The target is a BFN domain-containing protein from Acidobacteriota, and the sequence used here may cover just one of its domains.

Target sequence: MRKAAEHRPPVRMTVRALVMDPVSNMPVVILQDDDQTRLLPIWIGVCEANAISLVLEGVPTPRPMTHDLIRELLTATGFTVDHVLIHTLSDSVFLASIHLVNGTGEAREVDSRPSDALALALRTNSVILVDPDVLTKAVVSEPSQDEAIRSILERLRPEDLGEYEM

The binder is a minibinder of 66 residues, with this starting sequence: RHYRKKVLAILFKDGSHLIITTEESDGEKHITVLFYNKNFQITETIEVDFEDGKKVRITVREYPVQ

Computed backbone of the complex, before any changes:
Amino acid sequence: MRKAAEHRPPVRMTVRALVMDPVSNMPVVILQDDDQTRLLPIWIGVCEANAISLVLEGVPTPRPMTHDLIRELLTATGFTVDHVLIHTLSDSVFLASIHLVNGTGEAREVDSRPSDALALALRTNSVILVDPDVLTKAVVSEPSQDEAIRSILERLRPEDLGEYEM
Amino acid sequence: RHYRKKVLAILFKDGSHLIITTEESDGEKHITVLFYNKNFQITETIEVDFEDGKKVRITVREYPVQ
Repeated sequence: MRKAAEHRPPVRMTVRALVMDPVSNMPVVILQDDDQTRLLPIWIGVCEANAISLVLEGVPTPRPMTHDLIRELLTATGFTVDHVLIHTLSDSVFLASIHLVNGTGEAREVDSRPSDALALALRTNSVILVDPDVLTKAVVSEPSQDEAIRSILERLRPEDLGEYEM
Repeated sequence: RHYRKKVLAILFKDGSHLIITTEESDGEKHITVLFYNKNFQITETIEVDFEDGKKVRITVREYPVQ
């Protein structure tokens, strides 16, 4: 078996949706690749979800949000966002980086939460990249919803079947 | 053994998807399944709780689509 890591480029993804997880009561940002074969769900905080939601819905704000200010500060200093990268999943926490460039080609890399990186990328129309190693824990299926239910039941042990509250 | 969390996302041809989360810690295991339709609206949740490898609770909820 060959090591694949050095030959696997980052995957371009887009923010497809912002949803609510009613079990944890936390927002979830859903990223999807260009081929629509992979999803990456990321649980985020409510404040960060609001920052993302405002951009996704095209809602103008009466006051600049923090991420709007960050964009303005970058512009004032001559830097632009080249891309953001979600590169690590460690202890169930995703890590991200914001990659900046200026007019002379000088590059900077800033550590970031995925939620902040995504909020900024949306405001700057920047490319969102995800390391394929982070995606190895996502499974994509082509089957119908009925096949999904069957697949879940097949993965549950027989002793997992029992009473349902409906 | 410490806390572990695994996440699995399955995307279906009709545009619907589900997200399965498994959490384990010290003899306890919790599985959550979130079902979303093609418009990213939650339609169903299933939670399964285990203690000492034995299923002790299943909770199924359905959500109206708007």

The site on the target combines strands and loops. Its strands supply R16, A17, V19, M20, D21, I30, Q32, L39, P41 and W43, and its loops supply P22, V23, Q36, T37, S92, A138 to S141, Y164 and M166. All structures and binding outcomes described here come from computational prediction, not from measurement. Each step mutates the best design so far, the incumbent, and is judged against it. Mutations always refer to the binder.

Step 1 makes F12L/F50L, and predicted affinity stays about level. In the binder's first strand, F12 only grazes target S141 and P143, whereas the smaller leucine rests against target D160 and L161. Position 50, in the fourth strand, has no lasting contact with either side chain. The change of partners brings no net benefit, and the starting design remains the incumbent.

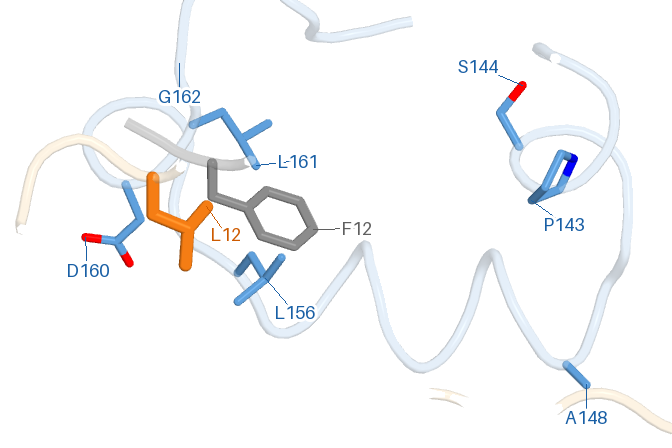
F12L near target P143, D160 and L161, with the old side chain in gray, the new one in orange and target residues in blue. Each close-up shows one of several predicted models, with close polar atoms joined by dashes; some don't hold up in repeat predictions, and the text doesn't count them.

In step 2, L11P/L18R comes out behind in the prediction and is dropped. Binder L11, in the first strand, lies against target T37, while L18 in the second has no stable partner. The variant cannot be placed on the target with confidence. Proline lacks the backbone NH used in strand pairing, and arginine puts a charge in place of a hydrophobic group, so either could be responsible.

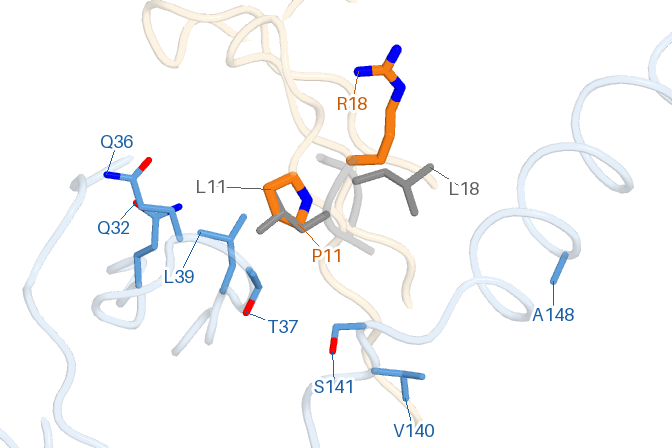
L11P/L18R, with target residues including T37, L39 and S141.

Step 3, V7L, ties with the incumbent by the score. Valine in the first strand contacts target W43, and the longer leucine reaches target P41 as well. The binder shifts, bringing its A9, F12 and I20 against target P41, Q145 and I152, respectively. Extra contacts need not make a better design, and valine stays.

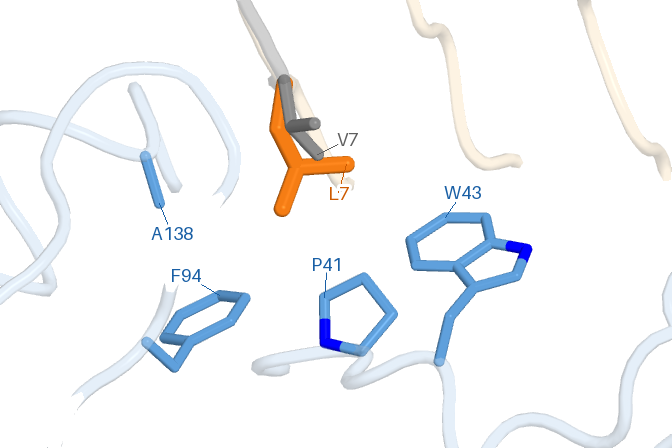
V7L beside target P41, W43, F94 and A138.

With L34K/R61E in step 4, predicted affinity falls steeply. Binder L34, in the third strand, leans on target D21, while R61 in the fifth makes no regular contact. A lysine near an aspartate might suggest a salt bridge, yet no reliable binding mode emerges. Loss of leucine's nonpolar packing is a plausible cause, though R61E may contribute. Neither mutation is kept.

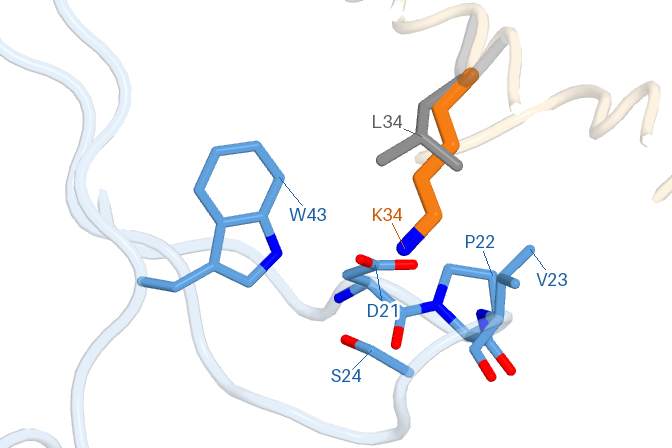
L34K, with the variant overlaid on the earlier design's pose, near target D21, P22 and V23.

Step 5 introduces A9F, which is expected to reduce affinity and is set aside. Both alanine and phenylalanine at this first-strand position touch target L39, so the large ring finds no new partner. The likely reading is that there is little room here, and that a small side chain lets the strand lie closer to the target.

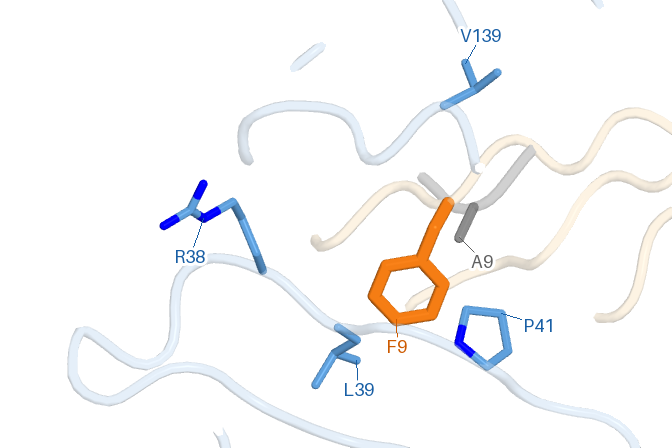
A9F among target R38, L39, P41 and V139.

The step 6 pair, K13R/E47A, is inferior by the score and is not adopted. Loop position 13 has no persistent contact as lysine or arginine. In the fourth strand, E47 lies against target V23, a contact that alanine loses. Glutamate's methylene groups can pack on a nonpolar neighbour despite the charged tip, which may explain the decline, although an effect of K13R cannot be excluded.

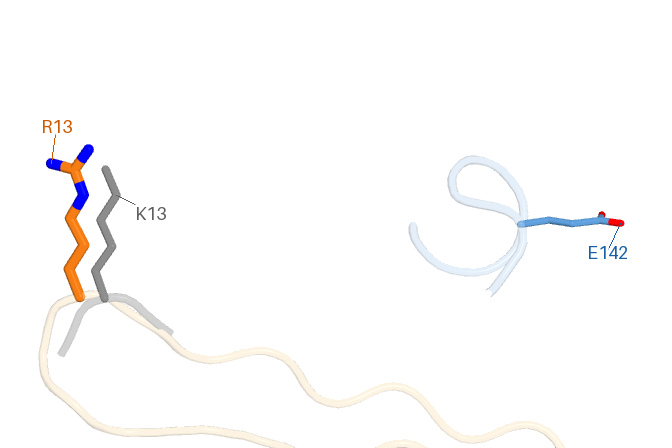
K13R shown with target E142.

Step 7 makes K13I alone, and the modelled interface deteriorates sharply. Binder K13 has no steady partner on the target, yet the isoleucine variant has no well-defined placement. The contacts do not explain this. Perhaps a hydrophobic, beta-branched residue suits the loop's shape or exposure poorly. Lysine is retained.

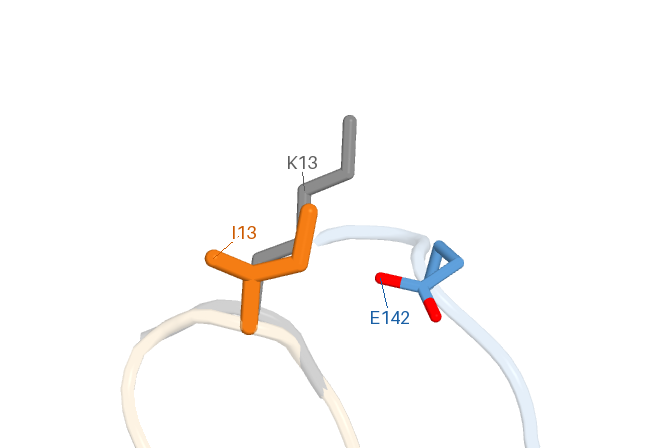
K13I, with the variant superimposed on the earlier design's pose, alongside target E142.

In step 8, K5M/Y63E comes out far behind in the prediction. In the incumbent, K5 in the first strand meets target S92, and Y63 in the fifth rests on target P22. After mutation the binder's position becomes uncertain. Aromatic rings pack well against proline and glutamate is a poor substitute, while methionine removes a charged group next to a polar serine. Either loss could matter, and both mutations are discarded.

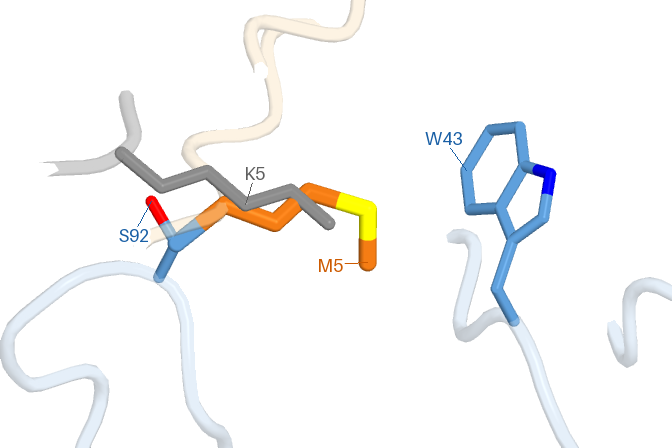
K5M shown with target W43 and S92.

Step 9 is L34P, and predicted affinity falls by a wide margin. Where leucine sits against target D21, the proline variant yields no dependable complex. Proline probably distorts the third strand as well as removing leucine's packing. Taken with step 4, this suggests a need for a hydrophobic residue that fits a strand, and L34 stays.

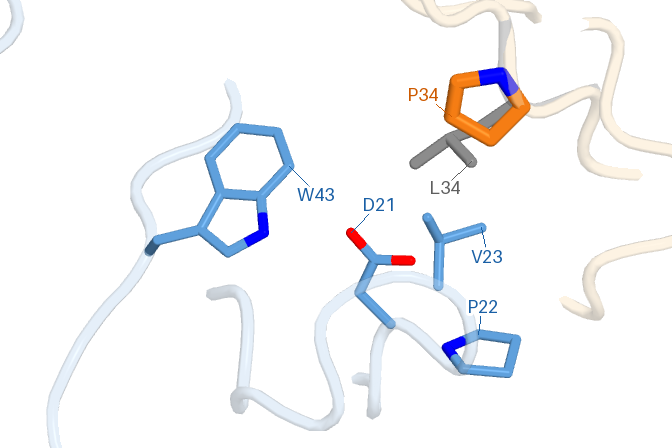
L34P near target D21, P22, V23 and W43.

With I58K/T59I in step 10, predicted affinity rises. Both positions are in the fifth strand. I58 contacts target G162 and Y164, whereas K58 merely brushes target P158, and position 59 has no regular contact before or after. The binder repositions, so that its A9 meets target P41 and its I31 meets target L156. The gain may come from this new seating, or from isoleucine steadying the strand, but neither mutation can take the credit alone. This variant becomes the incumbent.

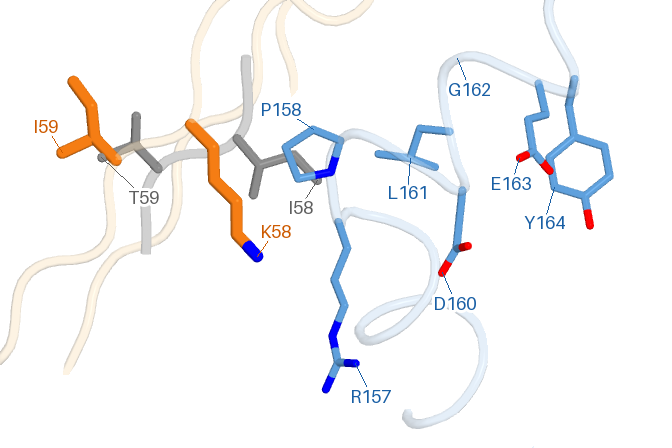
I58K/T59I beside target residues including P158, G162 and Y164.

Step 11 adds K5R/E51K, and the modelled interface improves. Like lysine, R5 packs against target S92 and shares a backbone hydrogen bond with it, but it also reaches target W43. Arginine's flat, charged guanidinium group is generally a good partner for an indole ring. Position 51, in the fourth strand, has no consistent contact either way, though its charge reversal could act indirectly. Both mutations are carried forward.

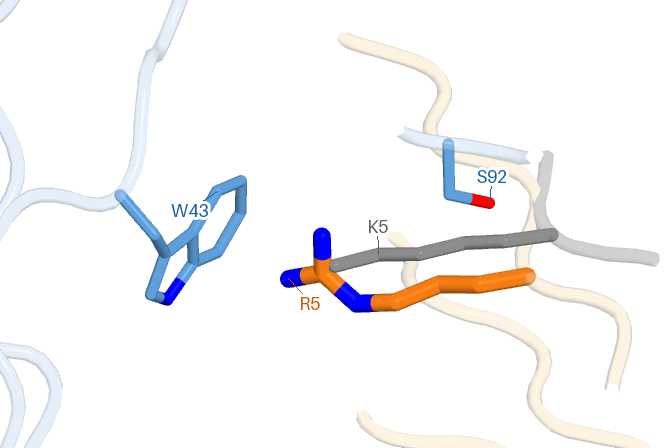
K5R next to target W43 and S92.

In step 12, V7I/A9Q is expected to reduce affinity greatly. I7 keeps valine's contact with target W43 and adds target F94. In the incumbent, A9 touches target P41 and pairs backbone to backbone with target A138 and V140. Q9 still touches P41, but trades that pairing for packing against target L39 and a hydrogen bond to its backbone. The pose moves, and binder Y36 loses its hydrogen bond to the backbone of target M20. As with A9F, bulk at position 9 seems a likely problem, although V7I is not tested separately. The incumbent stands.

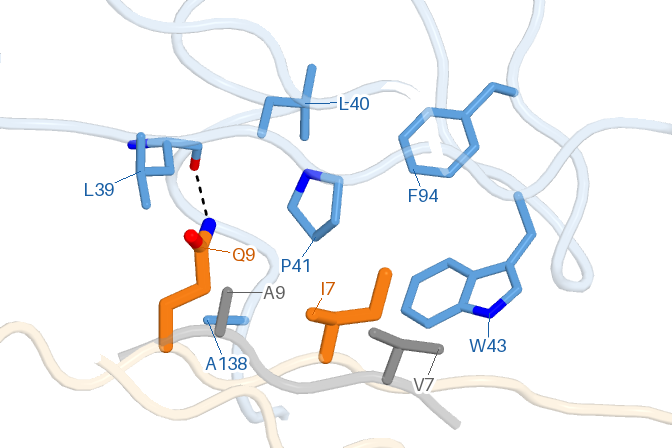
V7I/A9Q among target residues including L39, P41, W43 and F94.

Step 13, L8R/Y36F, leaves predicted affinity essentially unchanged. In the first strand, L8 only skims target K137, while R8 lies against target V140. In the third, F36 keeps tyrosine's contact with target V19 and adds target I30, but has no hydroxyl to bond to the M20 backbone. As the pose adjusts, binder F40 gains target L39, while binder I10 and I19 lose target I152 and W43, respectively. Gains and losses appear to cancel, and the pair is not taken up.

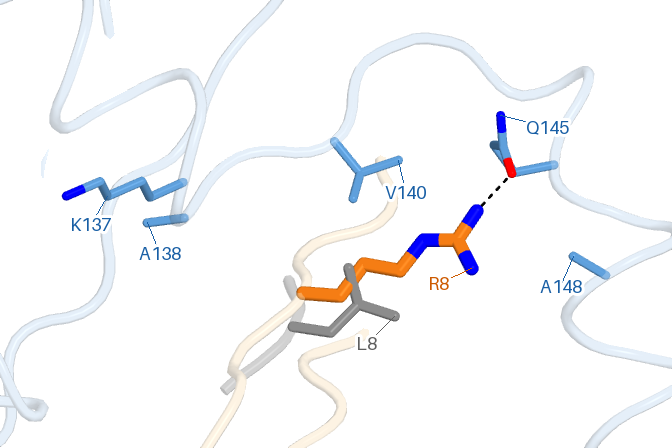
L8R near target K137, A138 and V140.

The step 14 mutation, H17F, comes out ahead in the prediction and joins the incumbent. This second-strand residue sits against target L39 both before and after. The binder shifts, and its F40 loses touch with target I30. Since position 17 gains no partner, the benefit probably lies in the chemistry of the contact: a nonpolar phenyl ring matches a leucine better than a polar imidazole does.

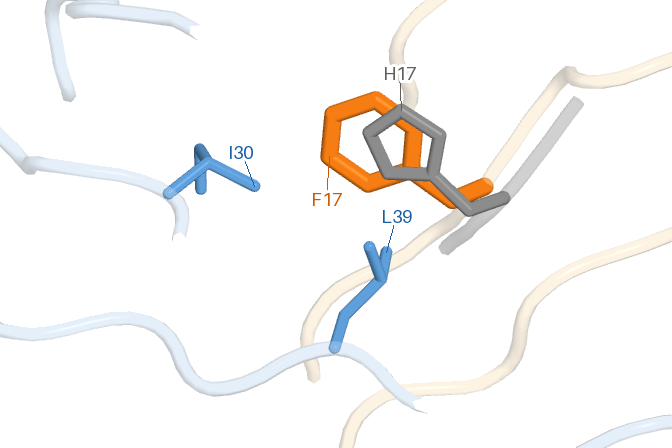
H17F shown with target I30 and L39.

Step 15 restores a starting residue with K58I, and the two designs are about equal by the score. The pose shifts, but neither side chain holds a contact with the target. Lysine is therefore not needed here in this background, which hints that T59I may have mattered more in step 10. The incumbent keeps K58.

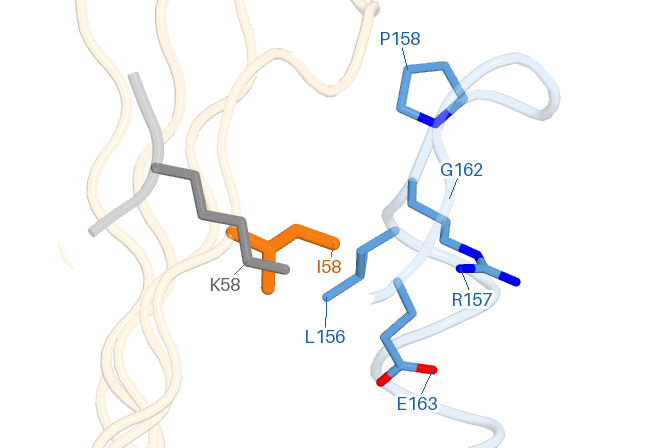
K58I near target L156, P158 and G162.

Step 16 is another reversion, R5K, and predicted affinity hardly moves. R5 lies against target W43 and S92, whereas lysine makes only glancing contact with S92. The arginine's contact with the tryptophan thus seems dispensable at this stage, a reason not to assign it the gain in step 11. R5 remains in place.

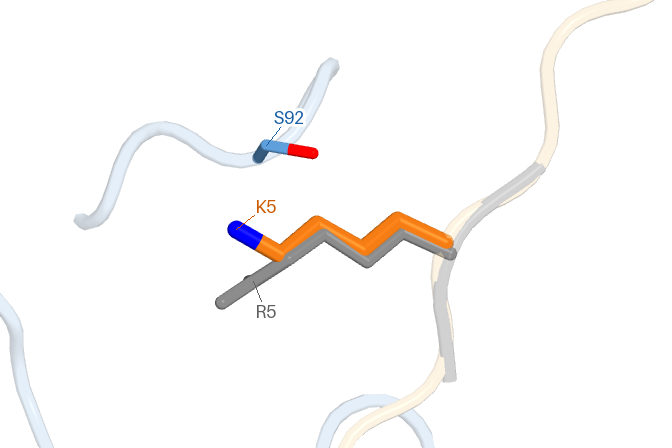
R5K beside target S92, with the old binder overlaid on the new pose.

Step 17 makes K6F/Y36R, and the modelled interface deteriorates severely. K6, in the first strand, has no settled contact, but Y36 rests on target V19 and hydrogen bonds to the backbone of target M20. The variant finds no convincing position on the target. Since phenylalanine is tolerated at position 36 in step 13, exchanging the aromatic ring for a charge beside a valine is a plausible cause, though K6F may share the responsibility. Neither is kept.

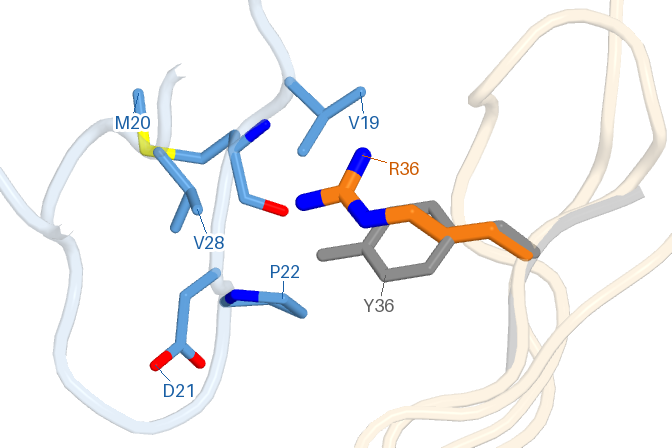
Y36R, with the variant placed on the earlier design's pose, near target V19, M20 and D21.

The best design overall is the incumbent from step 14. It carries K5R/H17F/E51K/I58K/T59I, is far superior to the starting design by the score, and has a confidently predicted interface.

Final sequence: RHYRRKVLAILFKDGSFLIITTEESDGEKHITVLFYNKNFQITETIEVDFKDGKKVRKIVREYPVQ

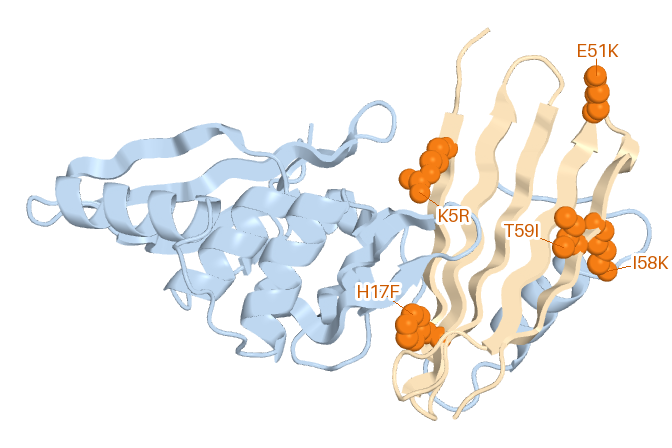
The whole final complex, with the target in pale blue, the binder in pale orange and the side chains that differ from the start as orange spheres.

Against this target, the predictions favor a binder whose first strand lies close enough for backbone hydrogen bonds, which in the final design join binder A9 to target V139 and binder L11 to target S141. Position 9 does best kept small. Around it, the models prefer hydrophobic side chains covering target L39, P41 and W43: valine or leucine at binder position 7, phenylalanine over histidine at 17, and the retained L11 and I19. Either arginine or lysine serves at position 5, beside target S92.

The other part of the predicted interface runs along target R16 to V23. It favors an aromatic ring at binder position 36 against target V19, and leucine at 34 against target D21. Binder E47 on target V23 and binder Y63 on target P22 appear worth keeping, though each is changed only as part of a pair. Binder T32, F40, I42 and T45 also pack along this stretch but are untested.

The predictions argue against proline in the contacting strands, bulk at position 9 and isoleucine at loop position 13. On the weaker evidence of paired mutations, they also discourage charged replacements for binder L34, Y36 and Y63. They favor keeping the backbone pairing intact and matching nonpolar target surfaces with nonpolar side chains, over simply adding contacts.